# Swaps in a minibinder against a Bacteroidota kinase-domain protein

The target is a phosphoribulokinase/uridine kinase domain-containing protein from Bacteroidota.

Target sequence, possibly one domain of the protein: MGKVIGIGGVSRAGKTSLAQRISDWLPNQKVKILHQDDYVIPKSKMPLVRGQIDWENPDSLDFASFREEILKVQKEYDYIIAEGLMVYWNPEVYQLFDKSIFIEISKETFLNRKTLDFRWENEPDWYIEHIWNNHFVYGRTPENMRDVLCMSGENQFISDIVKHYLED

Starting minibinder: MEFLASYYRKSGERVTIYLDDNSIVVRLRAPDGTEREIRIDNYDPDVDGARVRDSDGREYFLPGVDLDSPDFKAVVALALSQ

Predicted complex (target, then binder):
């Protein structure tokens, strides 16, 4: 069964970049990266905030389908990297993780990275604040979780800290 | 100080790593609550390498180690071997 690595953090914390770096460190291994954002409920059932789809609400995500895909690819791959905003929200998901990583950034860094992202040029300021605020409600690791590497996303990722944790 | 990372060792010891200017500070908290700290100075600008000062005041010099480089694991591992 493949080893499952979870990566959480707020939008723009560097989750996808770290997932790709870990995959690059394992060139002789079969690695599958799963993005939680690909596992959403039908849009007609989405929660709303101020009349817009609330992508920051866990009810927008299909945790069961995400879990089922992890279990499926775990039979075929040596490593599975499961990354997303809310990978630590549902115990039935994070209980599958053999290694757990959480990337933190300051609000200042979050806002700066959001303003440089052309994909979100048209997001209203209130929704950008909504993303940040909901991260503290839904995106953080459980307070009693001890087997987690918490790392800063403010600097270039320190590859050796991550490698050390993954090899432990 | 700027937070870099934290994790638990298999022993249950909590490791927290900070950047303080050009120094790496490794703080270790044992399960019984005892704490120790190891400071790894960035480098002498005239010499390529890193200076490590442990909580007992012992000093080491690691030539060719750059705190901004992929050799950071070697510096942290040295601190943890104390």
């Amino acid at each position: 069964m493949g080893k499952v690595i979870g990566i959480g953090g707020v939008s723009r914390a560097g989750k996808t970049s770290l997932a790709q770096r870990i995959s690059d460190w394992l060139p002789n291994q079969k690695v599958k990266i799963l993005h939680q954002d690909d596992y959403v409920i039908p849009k007609s059932k989405m929660p709303l905030v101020r009349g817009q789809i609330d992508w920051e609400n866990p009810d927008s995500l299909d945790f069961a389908s995400f879990r089922e895909e992890i279990l499926k690819v775990q039979k075929e791959y040596d490593y599975i990297i499961a990354e997303g905003l809310m990978v630590y929200w549902n115990p039935e998901v994070y209980q599958l993780f053999d290694k757990s990583i959480f990337i933190e950034i300051s609000k200042e860094t979050f806002l700066n990275r959001k303003t440089l992202d052309f994909r979100w040029e048209n997001e209203p300021d209130w929704y950008i604040e909504h993303i940040w605020n909901n991260h503290f409600v839904y995106g953080r690791t459980p307070e009693n979780m001890r087997d987690v590497l918490c790392m800063s996303g403010e600097n270039q990722f320190i590859s050796d800290i991550v490698k050390h944790y993954l090899e432990d | 100080m700027e937070f870099l990372a934290s994790y638990y060792r298999k022993s249950g010891e909590r490791v927290t790593i900070y950047l303080d200017d050009n120094s790496i500070v490794v703080r270790l908290r044992a399960p019984d609550g005892t704490e120790r700290e190891i400071r790894i100075d960035n480098y002498d600008p005239d010499v390529d390498g890193a200076r490590v000062r442990d909580s007992d005041g012992r000093e080491y010099f690691l030539p060719g180690v750059d705190l901004d480089s992929p050799d950071f694991k070697a510096v942290v591992a040295l601190a943890l071997s104390q």

All structures and outcomes here come from comparing computed predictions, and none is measured.

## Trial 1: K73E

Lys73, in the binder's helix, rests against target Asp160 and His164. If K73E is made, binding is predicted to be better, and the variant becomes the current lead. Glu73 holds no lasting contact with the target, so the contacts do not explain the gain. Charge alone would have suggested keeping lysine beside an aspartate.

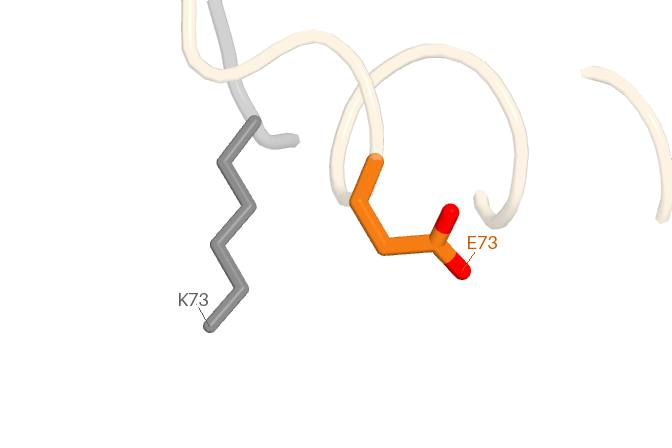
K73E with the old binder laid onto the new pose, old side chain gray and new one orange; target residues, blue in close-ups, are too distant to be drawn here. Only one of the repeated predictions is pictured each time, with dashes for its possible hydrogen bonds; a bond that most other predictions lack is treated as absent in the text.

## Trial 2: A5Y+Y8D

In the binder's first strand, Ala5 touches target Ile161, while Tyr8 lies against target Arg146 and hydrogen-bonds to it. For A5Y+Y8D, predicted binding is lower. Tyr5 reaches target Leu149 and Met151 as well as Ile161. Asp8 leaves Arg146 and bonds to the backbone of target Asp147, bringing two negative charges together. That repulsion may outweigh the added packing, though neither swap is tested alone.

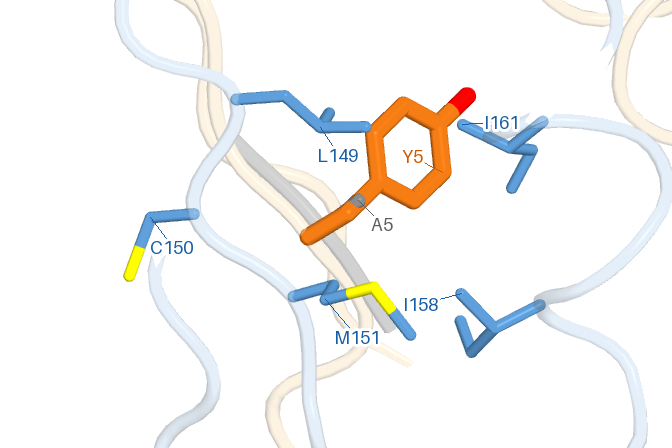
A5Y with target Leu149, Met151, Ile158 and Ile161.

## Trial 3: S6E+Y8E+D68K+P70Q

Binder Ser6 pairs backbone to backbone with target Cys150, and Tyr8 engages target Arg146. In a binder loop, Asp68 has no stable partner and Pro70 grazes target Asp160. This set is predicted to underperform the current lead. Glu6 keeps the backbone bond, Glu8 forms a salt bridge with Arg146, and neither new loop residue holds a contact. Binder Glu73 now sits against Asp160, and those like charges may offset the salt bridge.

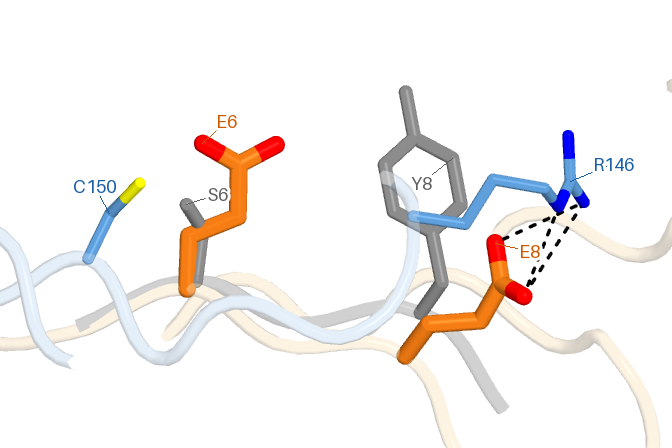
S6E+Y8E with target Arg146 and Cys150.

## Trial 4: S6A+V52F+P70G+F72Y

Binder Ser6 pairs with target Cys150, Pro70 brushes target Asp160, and the helix's Phe72 leans on target Ile161. Val52, in the binder's fifth strand, has no regular target contact. The model suggests that these swaps leave affinity far lower than before. The variant cannot be placed reliably on the target. A hydroxyl at a nonpolar contact, or added bulk at position 52, could be responsible.

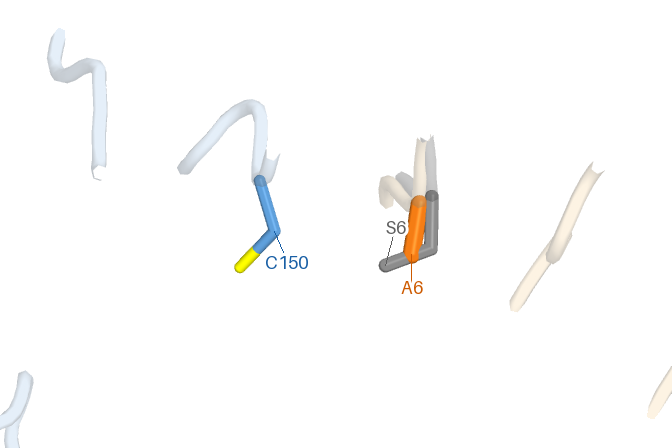
S6A with target Cys150.

## Trial 5: E2S+Y8Q

At opposite ends of the binder's first strand, Glu2 and Tyr8 touch and hydrogen-bond to target Asn155 and Arg146, respectively. With E2S+Y8Q, the binder is expected to bind less strongly. Its position on the target becomes uncertain. Serine and glutamine can both form hydrogen bonds, but they may lack the reach of glutamate and the broad face of tyrosine.

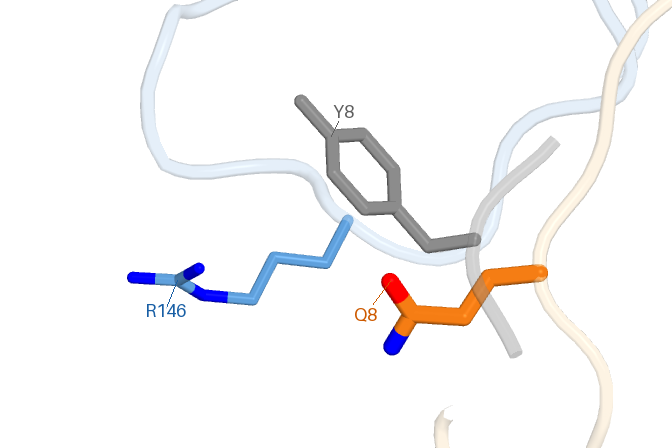
Y8Q with target Arg146.

## Trial 6: E2A+F3R+A5Y+F72V

Binder Glu2 bonds to target Asn155, Phe3 covers target Cys150, Met151 and Ser152, and Ala5 and Phe72 both meet target Ile161. Against the current lead, this variant loses heavily on predicted affinity. No dependable binding arrangement emerges. Removing two phenylalanines plausibly costs nonpolar packing, but the four effects cannot be separated.

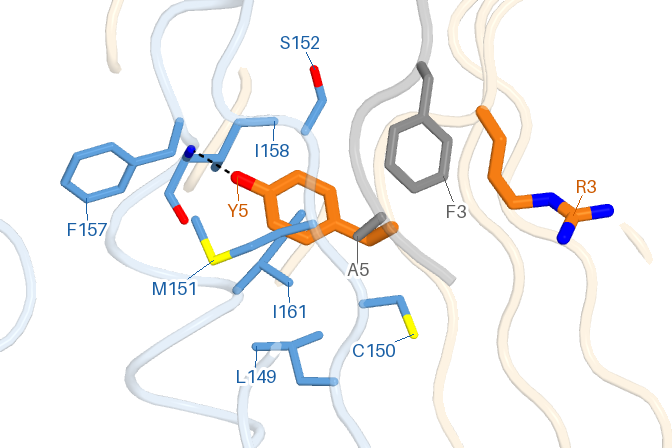
A5Y+F3R with target Leu149 through Ser152, Phe157, Ile158 and Ile161.

## Trial 7: E2F+F3Q+S6P+D68N

Binder Glu2 meets target Asn155, Phe3 lies over target Cys150 through Ser152, and Ser6 pairs with Cys150. Loop residue Asp68 has no fixed partner. If these swaps are made, predicted binding is much poorer. The modelled complex is too uncertain to show new contacts. Proline lacks an amide hydrogen and fits strands badly, so Pro6 is a reasonable suspect, along with the loss of the Phe3 ring.

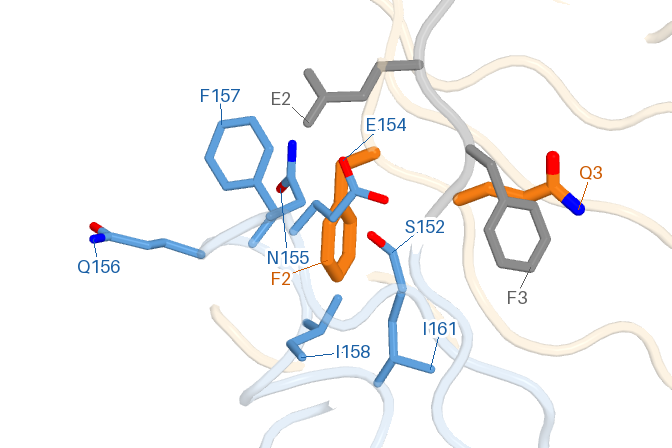
F3Q+E2F, laid onto the earlier design's pose, with target Ser152, Glu154, Asn155 and Phe157.

## Trial 8: E2Y+F3V+Y7F+Y8Q

Along the binder's first strand, Glu2 contacts target Asn155, Phe3 target Cys150 through Ser152, Tyr7 target Leu149, and Tyr8 target Arg146. For this combination, computed binding is lower.

The binder shifts. Tyr2 bonds to target Ser152 and Glu154, Phe7 adds target His164 and Tyr165, and binder Lys10 reaches target Asp168. However, Val3 and Gln8 make only glancing contacts, and binder Phe72 leaves target Ile161. The new contacts apparently do not repay those given up.

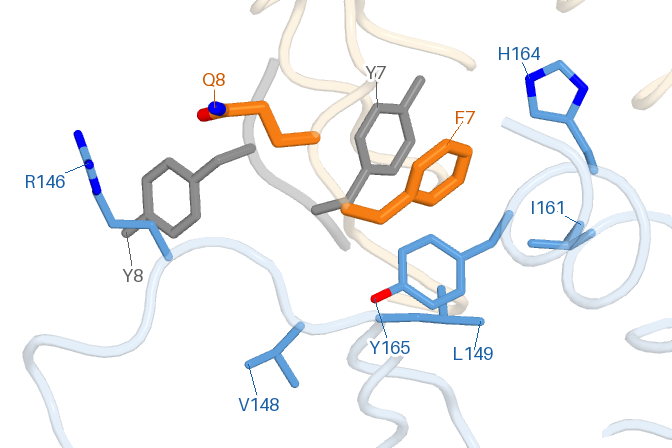
Y7F+Y8Q with target Arg146, Leu149, His164 and Tyr165.

## Trial 9: P70G+D71N

In the loop before the binder's helix, Pro70 skims target Asp160 and Asp71 rests on target His164. The pair is predicted to outperform the current lead and is carried forward with K73E. Asn71 keeps the contact with His164 and adds a hydrogen bond to it, while Gly70 lightly touches target Asp160, Ile161 and His164. Glycine's flexibility may help the neutral amide settle against the histidine, but neither swap can take sole credit.

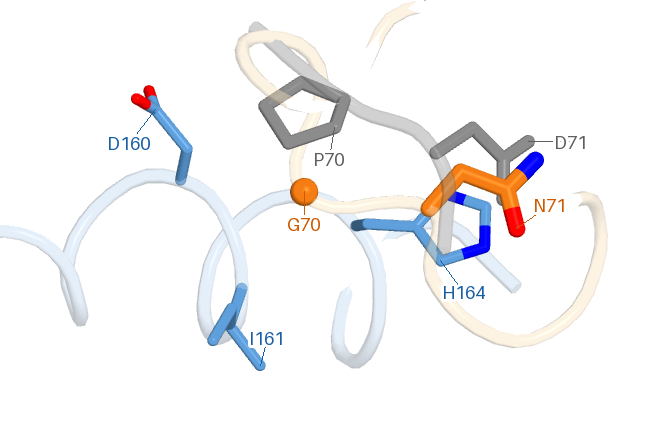
D71N+P70G with target Asp160, Ile161 and His164.

## Trial 10: S6I+N42L+D68A+L78F

Binder Ser6 pairs with target Cys150, and Asp68 now just reaches target Asp160. The binder's loop residue Asn42 and helix residue Leu78 have no consistent target contact. The model suggests that this set lowers affinity. Ile6 keeps the backbone bond and adds packing against Cys150, and binder Ala5, Tyr7 and Ile17 gain nonpolar contacts. Binder Asn71 loses target His164 altogether, which may cost more than the packing returns.

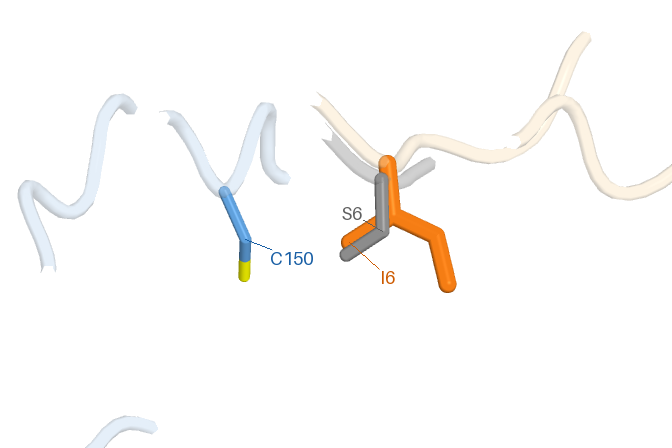
S6I with target Cys150.

## Trial 11: F3Y+L4Q+L19M+N71T

Binder Phe3 covers target Cys150 through Ser152, while Leu4 pairs with the Ser152 backbone and touches target Asn155. Leu19, in the binder's second strand, meets target Phe157, and Asn71 bonds to target His164. Edited this way, the binder is predicted to bind less strongly.

Tyr3 gains hydrogen bonds to target Glu104 and the Cys150 backbone. Gln4 keeps only its backbone bond, Met19 leaves Phe157, and Thr71 leaves His164. These losses could mask any benefit from the tyrosine.

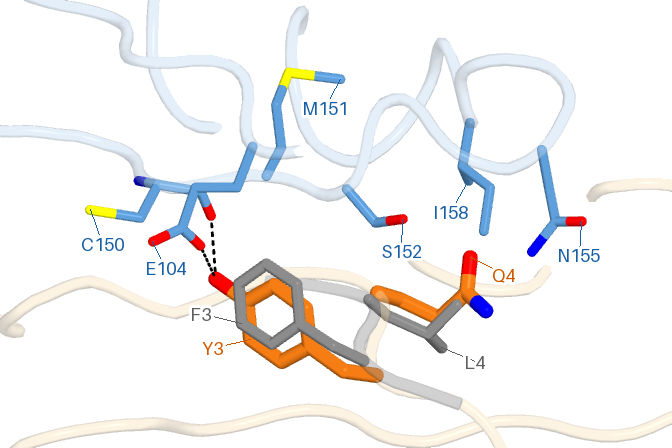
F3Y+L4Q with target Glu104, Cys150, Ser152 and Asn155.

## Trial 12: F3N+A5Y+S6Q+G70P

Binder Phe3 and Ser6 engage the target strand around Cys150, Ala5 touches target Ile161, and Gly70 grazes the target helix. Against the current lead, the variant falls far behind on predicted affinity. It finds no trustworthy placement. Asparagine probably cannot replace the Phe3 ring, and restoring proline may stiffen the loop, though the cause remains unresolved.

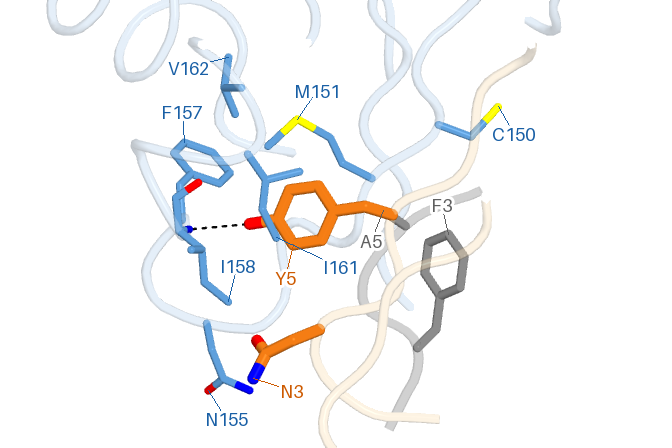
A5Y+F3N with target Cys150, Met151, Ile158 and Ile161.

## Trial 13: K10N+S11D+E13T+L78F

Binder Lys10 and Ser11 sit in the loop after the first strand, Glu13 in the second strand, and Leu78 in the helix. None keeps a contact with the target. If these swaps are made, binding is predicted to be much better, and all four join the current lead.

The new residues make no lasting target contact either. Binder Tyr7 gains packing against target Leu149, while Asn71 loses its hydrogen bond to target His164 but still touches it. These changes hardly explain so large a gain. Asparagine and aspartate suit turns and threonine suits strands, so the swaps may steady the binder's own fold.

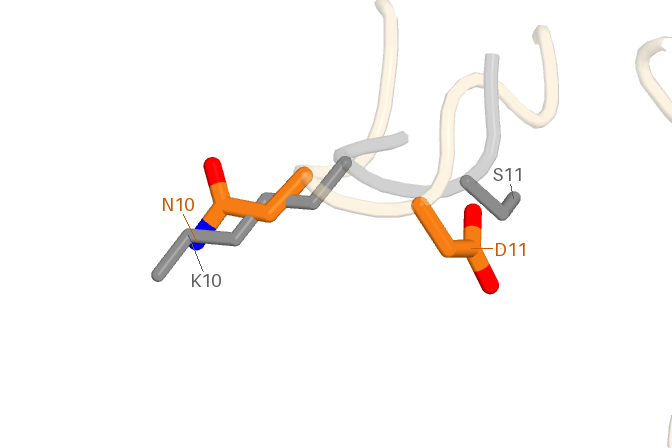
K10N+S11D, with no target residue near enough to be drawn.

## Trial 14: E2H+F3M+L4T+L19S

Binder Glu2 bonds to target Asn155, and Phe3 now spans target Glu104 and Cys150 through Ser152. Leu4 nestles among target Asn155, Phe157 and Ile158, with binder Leu19 also on Phe157. For this set, predicted binding is far lower.

His2 touches Asn155 without the hydrogen bond, and Met3 trades the ring's packing for a backbone bond to Asn155. Thr4 retains its Ser152 pairing and Phe157 contact only, and Ser19 scarcely reaches Phe157. Thinner nonpolar coverage is the likely cost.

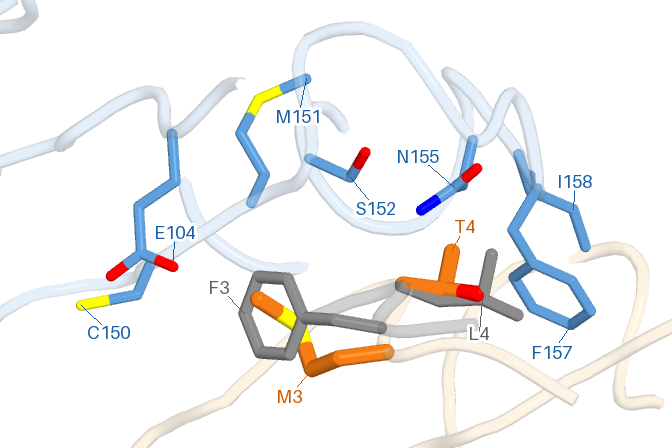
L4T+F3M with target Glu104, Ser152, Asn155, Phe157 and Ile158.

## Trial 15: E2L+L4P+D68F+F72M

Binder Glu2 bonds to target Asn155, and Leu4 to the backbone of target Ser152. Asp68 brushes target Asp160, and Phe72 covers target Ile158 and Ile161. This set is predicted to underperform the current lead by a wide margin. The model cannot settle on a placement. Pro4 cannot donate a backbone hydrogen bond and may disrupt strand pairing, although the other swaps could contribute.

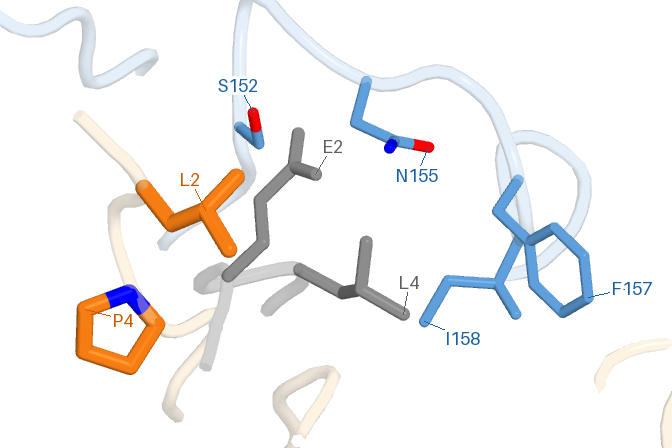
L4P+E2L, laid onto the earlier design's pose, with target Ser152, Asn155, Phe157 and Ile158.

## Trial 16: S6A

Binder Ser6 contacts target Cys150 through a bond between their backbones. The model suggests that S6A leaves affinity lower than before. Ala6 preserves that bond, but binder Leu4 loses its contact with target Ile158. The serine hydroxyl may help position the strand indirectly, since the contacts at position 6 itself do not explain the drop.

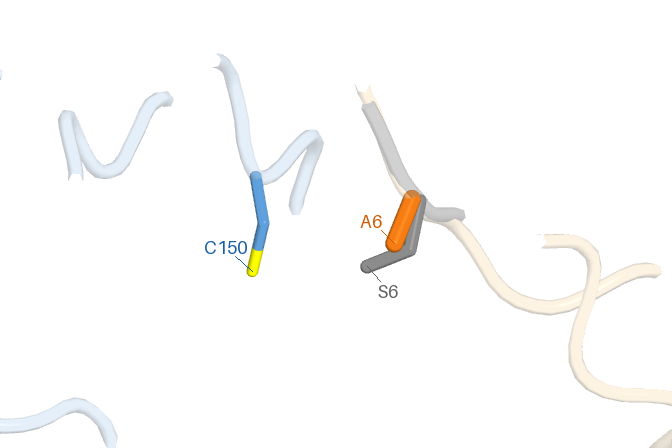
S6A beside target Cys150.

## Trial 17: F3D+Y8W+I24L+G70A

Binder Phe3 lies against target Glu104 and Cys150 through Ser152, and Tyr8 against target Arg146. Ile24, in the binder's third strand, meets target Phe157, while Gly70 skims the target helix. With these swaps, the binder is expected to bind far less strongly. No reliable complex is predicted. Asp3 would remove a ring and put a negative charge near Glu104, a plausible cause that this trial does not isolate.

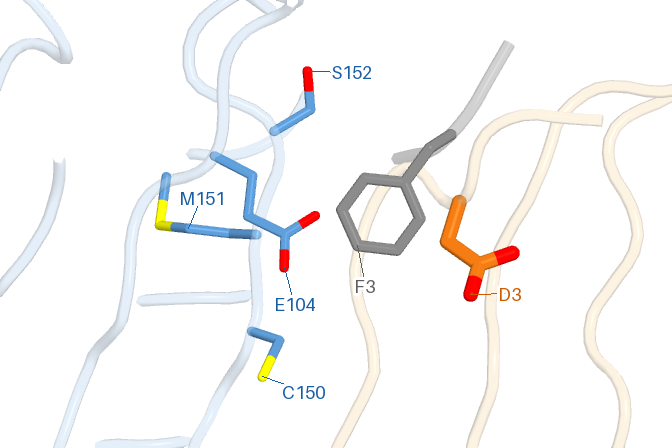
F3D with target Glu104, Cys150, Met151 and Ser152.

## Trial 18: L4A+S69R

Binder Leu4 pairs with target Ser152 and fits against target Asn155, Phe157 and Ile158. The binder's loop residue Ser69 lightly touches target Asp160 and His164. Against the current lead, L4A+S69R loses heavily on predicted affinity. Ala4 keeps the backbone bond but none of the packing, binder Ala5 leaves target Ile161, and Arg69 only grazes Asp160. Losing leucine's bulk seems the likelier cause, suggesting that backbone pairing alone is not enough.

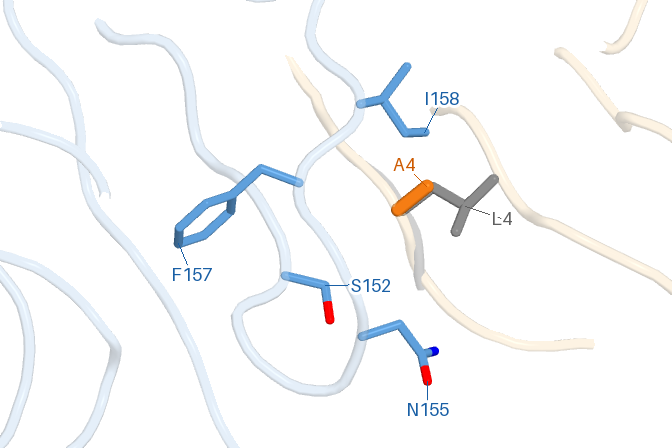
L4A with target Ser152, Asn155, Phe157 and Ile158.

## Final design: K10N+S11D+E13T+P70G+D71N+K73E+L78F

The best design is that of trial 13, which also carries the swaps of trials 1 and 9. Its predicted binding is far better than the starting design's, and its interface is modelled with confidence.

Final sequence: MEFLASYYRNDGTRVTIYLDDNSIVVRLRAPDGTEREIRIDNYDPDVDGARVRDSDGREYFLPGVDLDSGNFEAVVAFALSQ

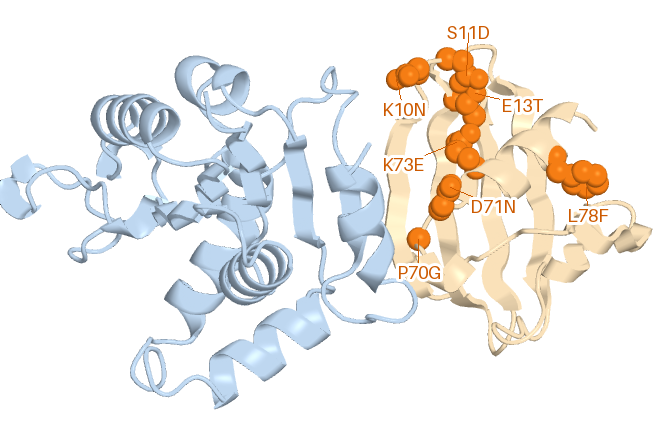
The whole final complex, with the target pale blue, the binder pale orange, and side chains that differ from the start as orange spheres.

## What this target wants from a binder

The predictions favor a binder strand that pairs with the target's own, through backbone bonds from binder Leu4 to target Ser152 and from binder Ser6 to target Cys150. They favor an aromatic ring at position 3, over target Glu104 and Cys150 through Ser152, and a bulky nonpolar side chain at position 4, against target Phe157 and Ile158. At position 6, serine beats alanine in a direct comparison. The other preferences rest on combined swaps and are less certain.

Around this core, the best design keeps nonpolar Ala5, Ile17, Leu19, Ile24 and Phe72 on the target patch formed by Phe157, Ile158 and Ile161. At the edges, binder Glu2 meets target Asn155, Tyr7 target Leu149, Tyr8 target Arg146, and Asn71 target His164.

The predictions argue against proline in the pairing strand, smaller or more polar residues at positions 3 and 4, and acidic side chains pressed against target Glu104, Asp147 or Asp160. Every trial that alters binder positions 2 through 8 fares worse, even when it adds contacts. The predicted gains come from keeping that strand intact and changing the loops, second strand and helix around it.